Researcher: A tryptophan on a loop stands out at this site on the target, an ANR family transcriptional regulator from Enterobacteriaceae.

The target reads: MDWQSDKRDPATLWFSLSSRAAEHEQGKEWHIAALLWKEAAQYAKAHLNIEWANLRGDFCTLRANRLPKYNE

The starting nanobody reads: QLQLVESGGGLVQAGGSMRLSCAASRNVYLYYVGWHRQAPGKQRELVAKILLGTPDYEDSVKGRFTISRDNTKNTVYLQMNSLKVEDTAVYYCAARSLKYKRTYWGQGTQVTVSS

Computed backbone of the complex, before any changes:
């Protein structure tokens, strides 16, 4: 069973997810921001937005991996 | 392990309204939470889902159904208005983790719309 039909309104989802990713990135919540950037990339229409979201996701992943691994 | 419990189903006349609830056993902030339904003899279909306050709907329910969430109660709602006999189905709550890509299902609640 697949509920990947989440691409029905990609512009709205792109805006919402990328905005929330940027907010978490600014708050240095790196793991959350990385997940949201990667999800936002799935809904981006323009090639430049896809590349940007993936680059921000990779950046946030690298920042998250530099933190101590204690929970939270 | 995430547990989901649906409630609010029952019998309603066509044109009526009903609200379904999906209570999660923990915070579902980074989950898609959605409602699926299965009518007799048909495949289960996604009706509505929500992620971070952003909903998405199947075309046949747009304008009639509203999905929402209350993070303080770990609960997701489906408000169903202008119900039609065709909306008769078992409604299932589902949640899919963004991190682990795993889907959890509730046991379902019956919605019956009589003419």
């Amino acid at each position: 069973m697949d509920w990947q039909s989440d691409k029905r309104d990609p512009a709205t989802l792109w805006f919402s997810l990328s905005s929330r990713a940027a907010e978490h990135e600014q708050g240095k919540e790196w793991h959350i921001a990385a997940l949201l950037w990667k999800e936002a990339a799935q809904y981006a229409k323009a090639h430049l937005n896809i590349e940007w979201a993936n680059l921000r996701g990779d950046f946030c992943t690298l920042r998250a991996n530099r933190l101590p691994k204690y929970n939270e | 392990q995430l547990q989901l419990v649906e409630s609010g189903g029952g019998l309603v006349q066509a044109g009526g309204s009903m609200r379904l609830s999906c209570a999660a056993s923990r915070n579902v902030y980074l989950y898609y939470v959605g409602w699926h339904r299965q009518a007799p003899g048909k495949q289960r279909e996604l009706v509505a889902k929500i992620l971070l306050g952003t909903p998405d709907y199947e075309d046949s329910v747009k304008g009639r159904f509203t999905i929402s969430r209350d993070n303080t109660k770990n609960t997701v709602y489906l408000q169903m208005n202008s119900l039609k006999v065709e909306d008769t189905a078992v409604y299932y709550c589902a949640a899919r983790s963004l991190k682990y890509k795993r889907t959890y299902w509730g046991q379902g609640t019956q919605v019956t719309v009589s003419s």

How do they meet?

Modeller: Every structure and outcome here is predicted rather than measured. Numbering runs sequentially along each chain. That tryptophan, target W3, lies among binder Y32, H36, L46, K49, A94 and R96. The binder's three CDR loops also reach the target's helices.

Researcher: Imagine a candidate differing only by R96I, in CDR3. How would its affinity compare?

Modeller: Predicted affinity is lower. Arginine rests against target W3, while the isoleucine candidate has no reliable placement. A shorter, branched side chain may cover the ring poorly.

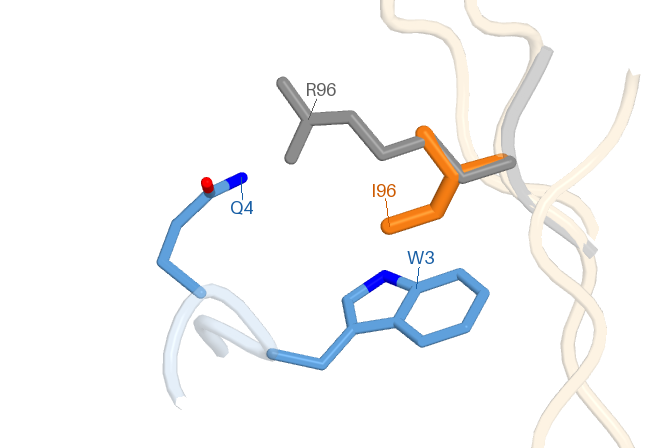
R96I overlaid on the earlier pose near target W3 and Q4, with the old side chain gray, the new orange and target residues blue. These views use one predicted model apiece and draw its polar contacts as dashes; only those that persist from model to model count as bonds in the text.

Researcher: Would L52T, in CDR2, strengthen the grip?

Modeller: No, it weakens the predicted grip. Leucine touches target R20 and L36, and a backbone hydrogen bond links it to R20. Threonine leaves the docking uncertain, perhaps because it offers less nonpolar surface.

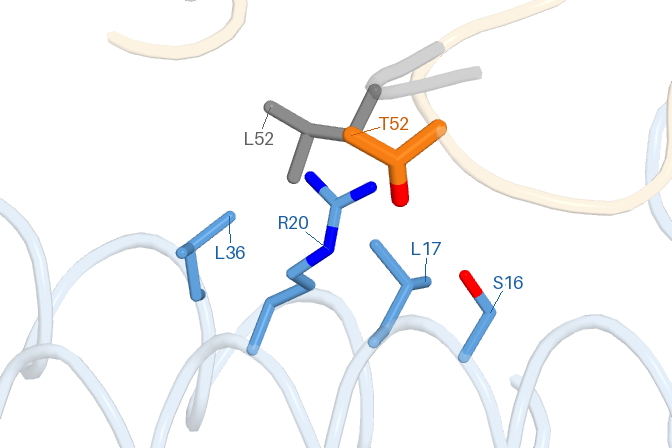
L52T overlaid on the earlier pose near target R20 and L36.

Researcher: Gain, loss or no change from K99E, in CDR3?

Modeller: A predicted gain, making this the current lead. Lysine only grazes target L35; glutamate rests against L35 and H31 and hydrogen-bonds to the histidine. That plausibly outweighs losing binder L52's backbone bond.

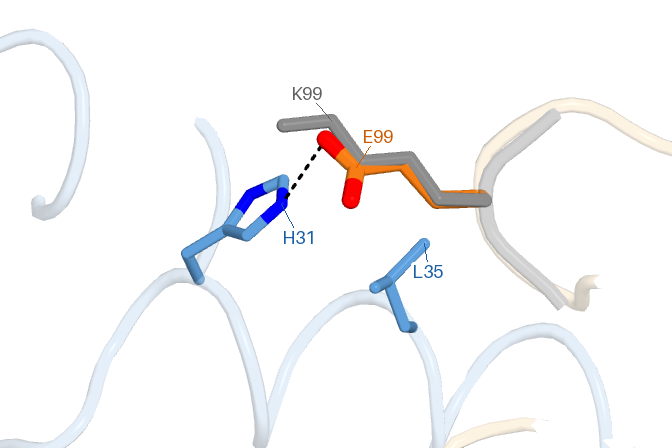
K99E beside target H31 and L35.

Researcher: Does D56A, in CDR2, weaken or strengthen binding?

Modeller: Neither; predicted binding is steady, so D56 stays. Aspartate contacts target R8 and L13 but sits near the like-charged D6. Alanine merely brushes R8, so lost packing may offset relieved repulsion.

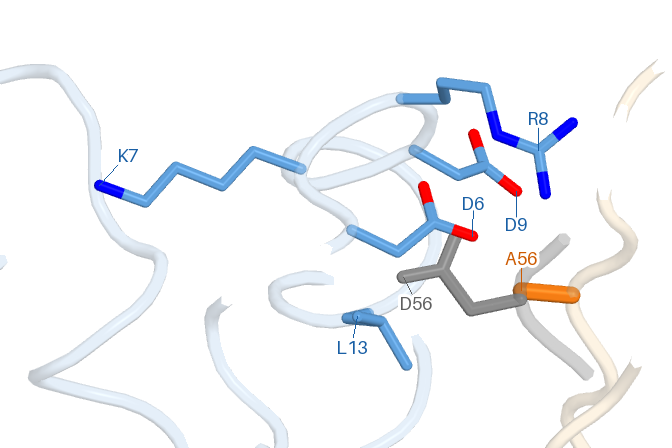
D56A beside target D6, R8 and L13.

Researcher: How would affinity compare with the current lead after T103D, in CDR3?

Modeller: It is predicted higher, and the swap is kept. Threonine skims target W3, and aspartate skims M1 and W3. Binder Y29 gains a hydrogen bond to target R20, but the local contacts don't explain the improvement.

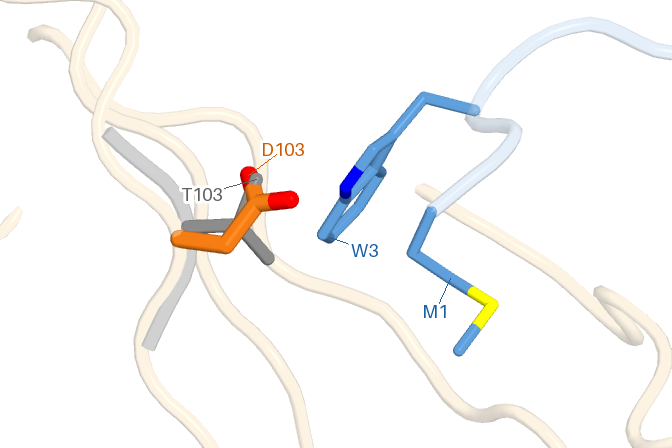
T103D beside target M1 and W3.

Researcher: Would L98S, in CDR3, tighten the hold?

Modeller: No, the modelled hold is far weaker. Leucine lies against target E39, and serine yields no dependable arrangement. It is probably too small to replace that packing.

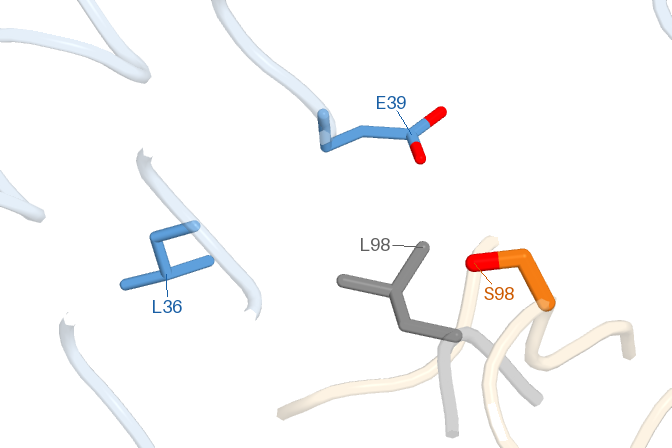
L98S overlaid on the earlier pose near target L36 and E39.

Researcher: Gain, loss or no change from D56Q?

Modeller: No predicted change, so aspartate remains. Glutamine keeps the contact with target L13 and adds a hydrogen bond to target D9's backbone, which may simply replace one with water.

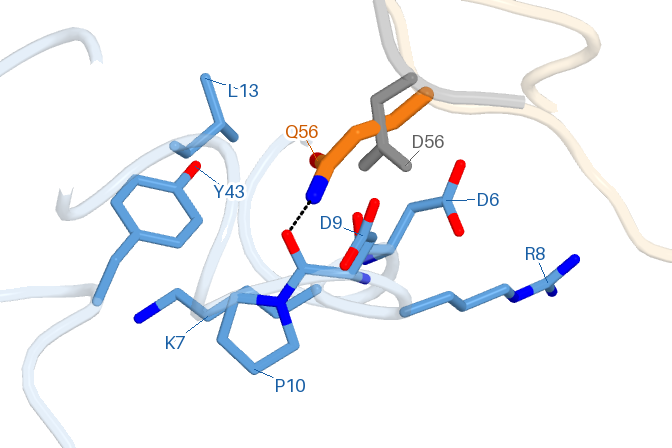
D56Q beside target D9 and L13.

Researcher: Does L51E, in CDR2, weaken or strengthen binding?

Modeller: It greatly weakens predicted binding. Leucine meets target L17, whereas the glutamate candidate cannot be placed with confidence. Burying a charge against that nonpolar side chain is probably costly.

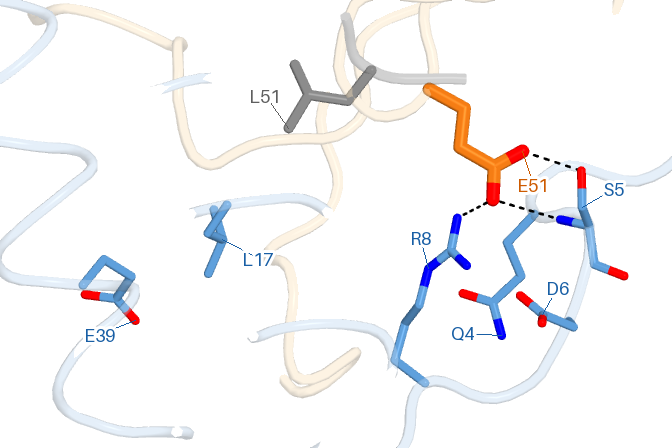
L51E with target R8, L17 and E39.

Researcher: Picture the current lead with G34F, in CDR1. How does affinity compare?

Modeller: Computed affinity is lower. Glycine scarcely reaches target W3, while phenylalanine presses on M1 and W3. However, binder H36 and A94 lose W3, and binder T54 loses target S16, suggesting the added ring disrupts the existing fit.

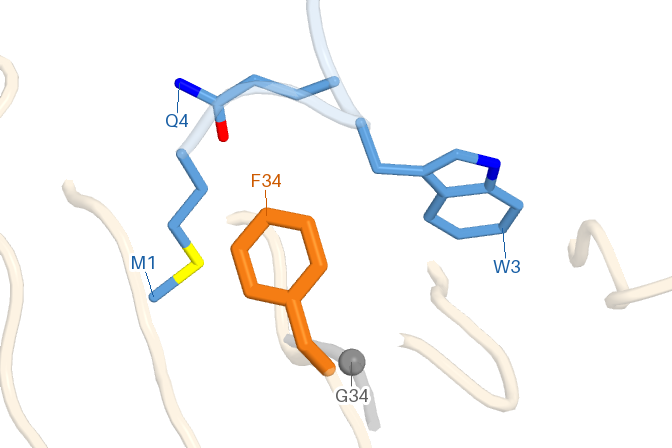
G34F beside target M1, W3 and Q4.

Researcher: Would L98W strengthen the grip?

Modeller: No, the predicted grip is much weaker. Leucine's contact with target E39 gives way to an uncertain docking. Since serine also fares badly, the position seems to need a medium-sized nonpolar group.

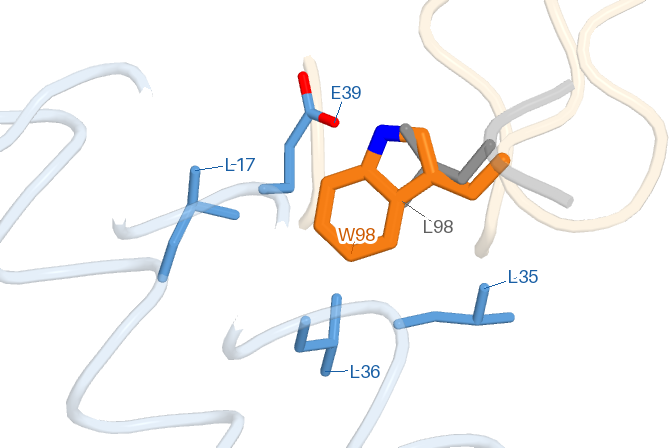
L98W overlaid on the earlier pose near target L35, L36 and E39.

Researcher: Gain, loss or no change from E58A, in CDR2?

Modeller: No change is predicted, and E58 stays. Neither residue holds a consistent target contact here. Binder Y29's hydrogen bond to target R20 disappears without evident cost.

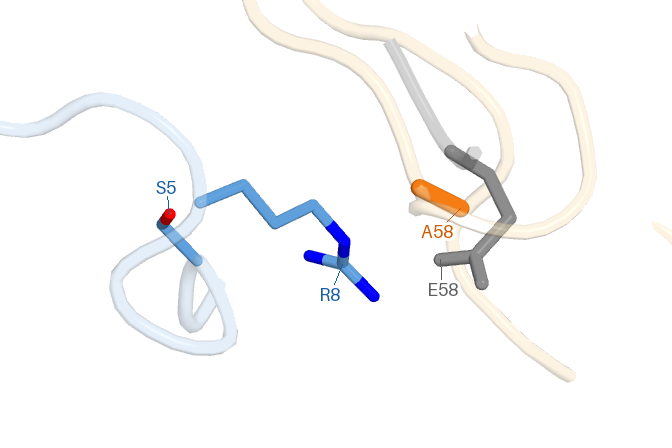
E58A with target S5 and R8.

Researcher: Does A94N, in CDR3, weaken or strengthen binding?

Modeller: It weakens modelled binding. Both residues touch target W3, and asparagine adds a hydrogen bond to it. That bond may not repay stripping water from a larger, polar group.

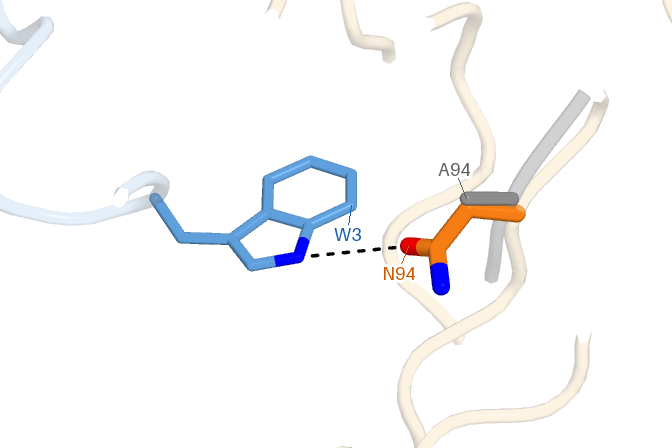
A94N beside target W3.

Researcher: Suppose the only swap is E99R. How would affinity compare?

Modeller: Expected affinity is far lower. Glutamate hydrogen-bonds to target H31 and touches L35; arginine gives no trustworthy placement. Lysine also trails glutamate, suggesting this spot prefers a negative hydrogen-bond acceptor to a positive side chain.

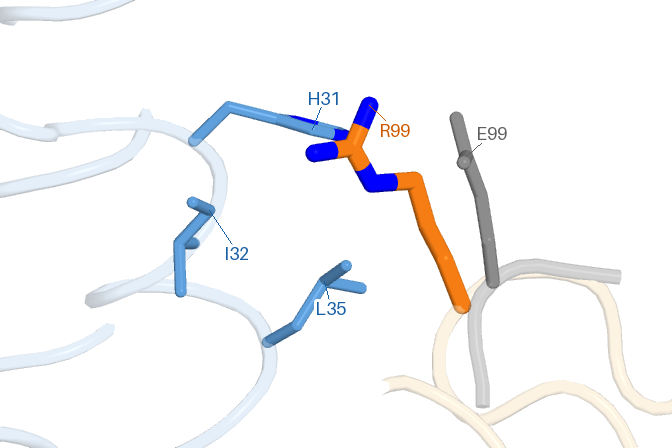
E99R overlaid on the earlier pose near target H31 and L35.

Researcher: Would G53E, in CDR2, tighten the hold?

Modeller: Yes, predicted binding strengthens, and this becomes the current lead. Glycine has no stable contact, while glutamate hydrogen-bonds to target S16 and forms a salt bridge with R20. The charge pairing probably helps, although binder T54 lets go of target S16.

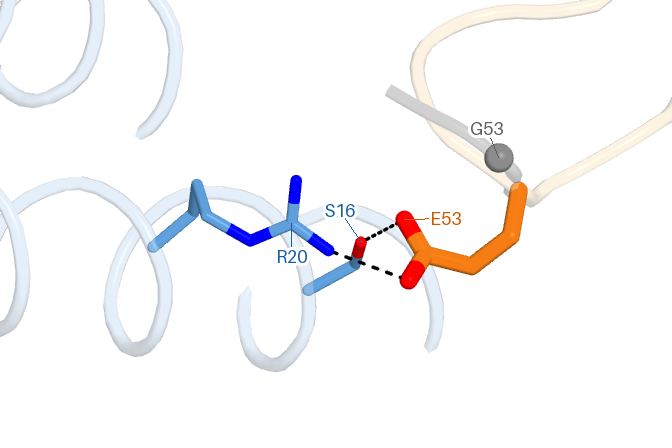
G53E beside target S16 and R20.

Researcher: Gain, loss or no change from T54I, next door?

Modeller: No computed change, so threonine stays. Both touch target T12 and L13. Isoleucine also reaches target S16, but binder E53 loses its hydrogen bond there, possibly an even trade.

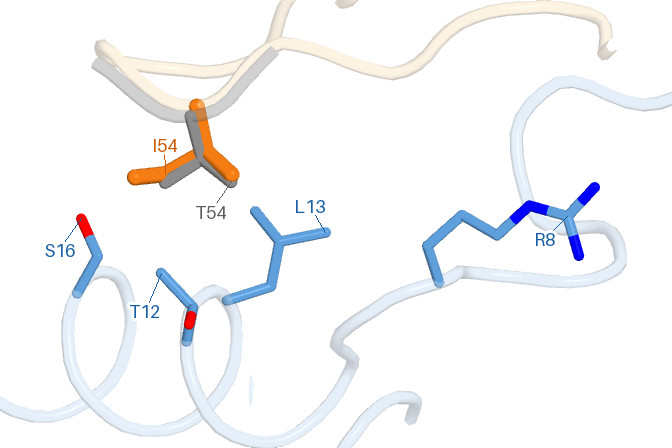
T54I beside target T12, L13 and S16.

Researcher: Does D56N weaken or strengthen binding?

Modeller: Neither; predicted binding holds steady, and the swap is dropped. Aspartate now touches target M1, D6 and R8, forming a salt bridge with R8. Asparagine touches and hydrogen-bonds to D6, apparently giving up attraction and repulsion together.

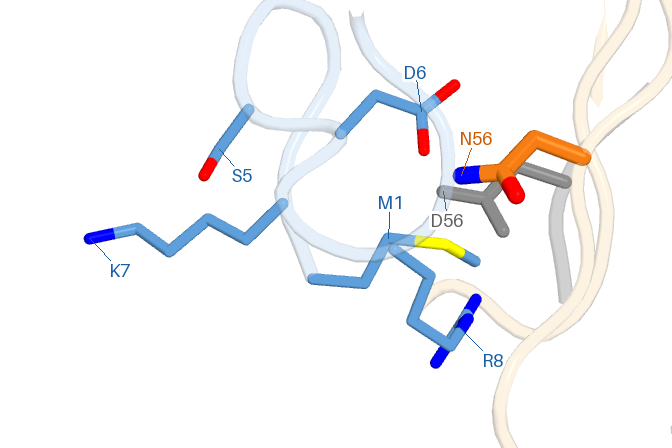
D56N beside target M1, D6 and R8.

Researcher: Which candidate comes out best?

Modeller: The one carrying G53E, K99E and T103D. It ranks far above the start, with a confidently predicted interface.

Its sequence is: QLQLVESGGGLVQAGGSMRLSCAASRNVYLYYVGWHRQAPGKQRELVAKILLETPDYEDSVKGRFTISRDNTKNTVYLQMNSLKVEDTAVYYCAARSLEYKRDYWGQGTQVTVSS

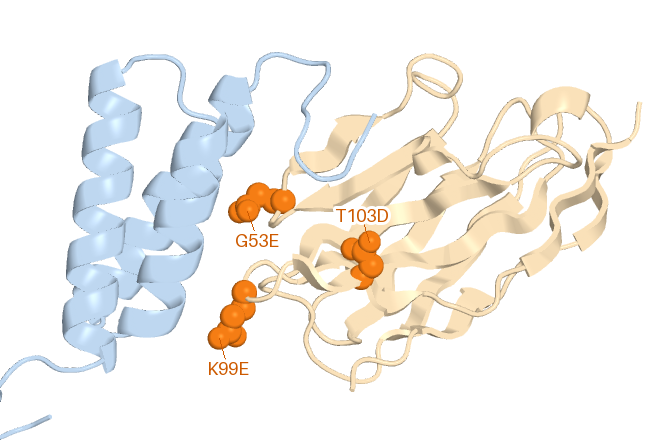
The final complex, with the target pale blue, the binder pale orange and side chains differing from the start as orange spheres.

Researcher: What does this target want from a binder?

Modeller: The predictions favor a snug enclosure for target W3, formed by binder Y32, H36, L46, K49, A94 and R96, with positions 34 and 94 small and 96 long. Along the helices, they favor binder leucines at 51, 52 and 98, against target L17, R20 and E39. Binder Y29 hydrogen-bonds to target R20 and H24, and binder Y32 to target E39 and Y43, though neither tyrosine is varied.

They also favor glutamates at binder 53, facing target S16 and R20, and at 99, facing target H31, plus aspartate at 103 for unclear reasons. Binder positions 54, 56 and 58 tolerate the swaps tried. The predictions argue against crowding target W3, putting an acid at binder 51, shrinking 52, resizing 98 or placing a positive charge at 99.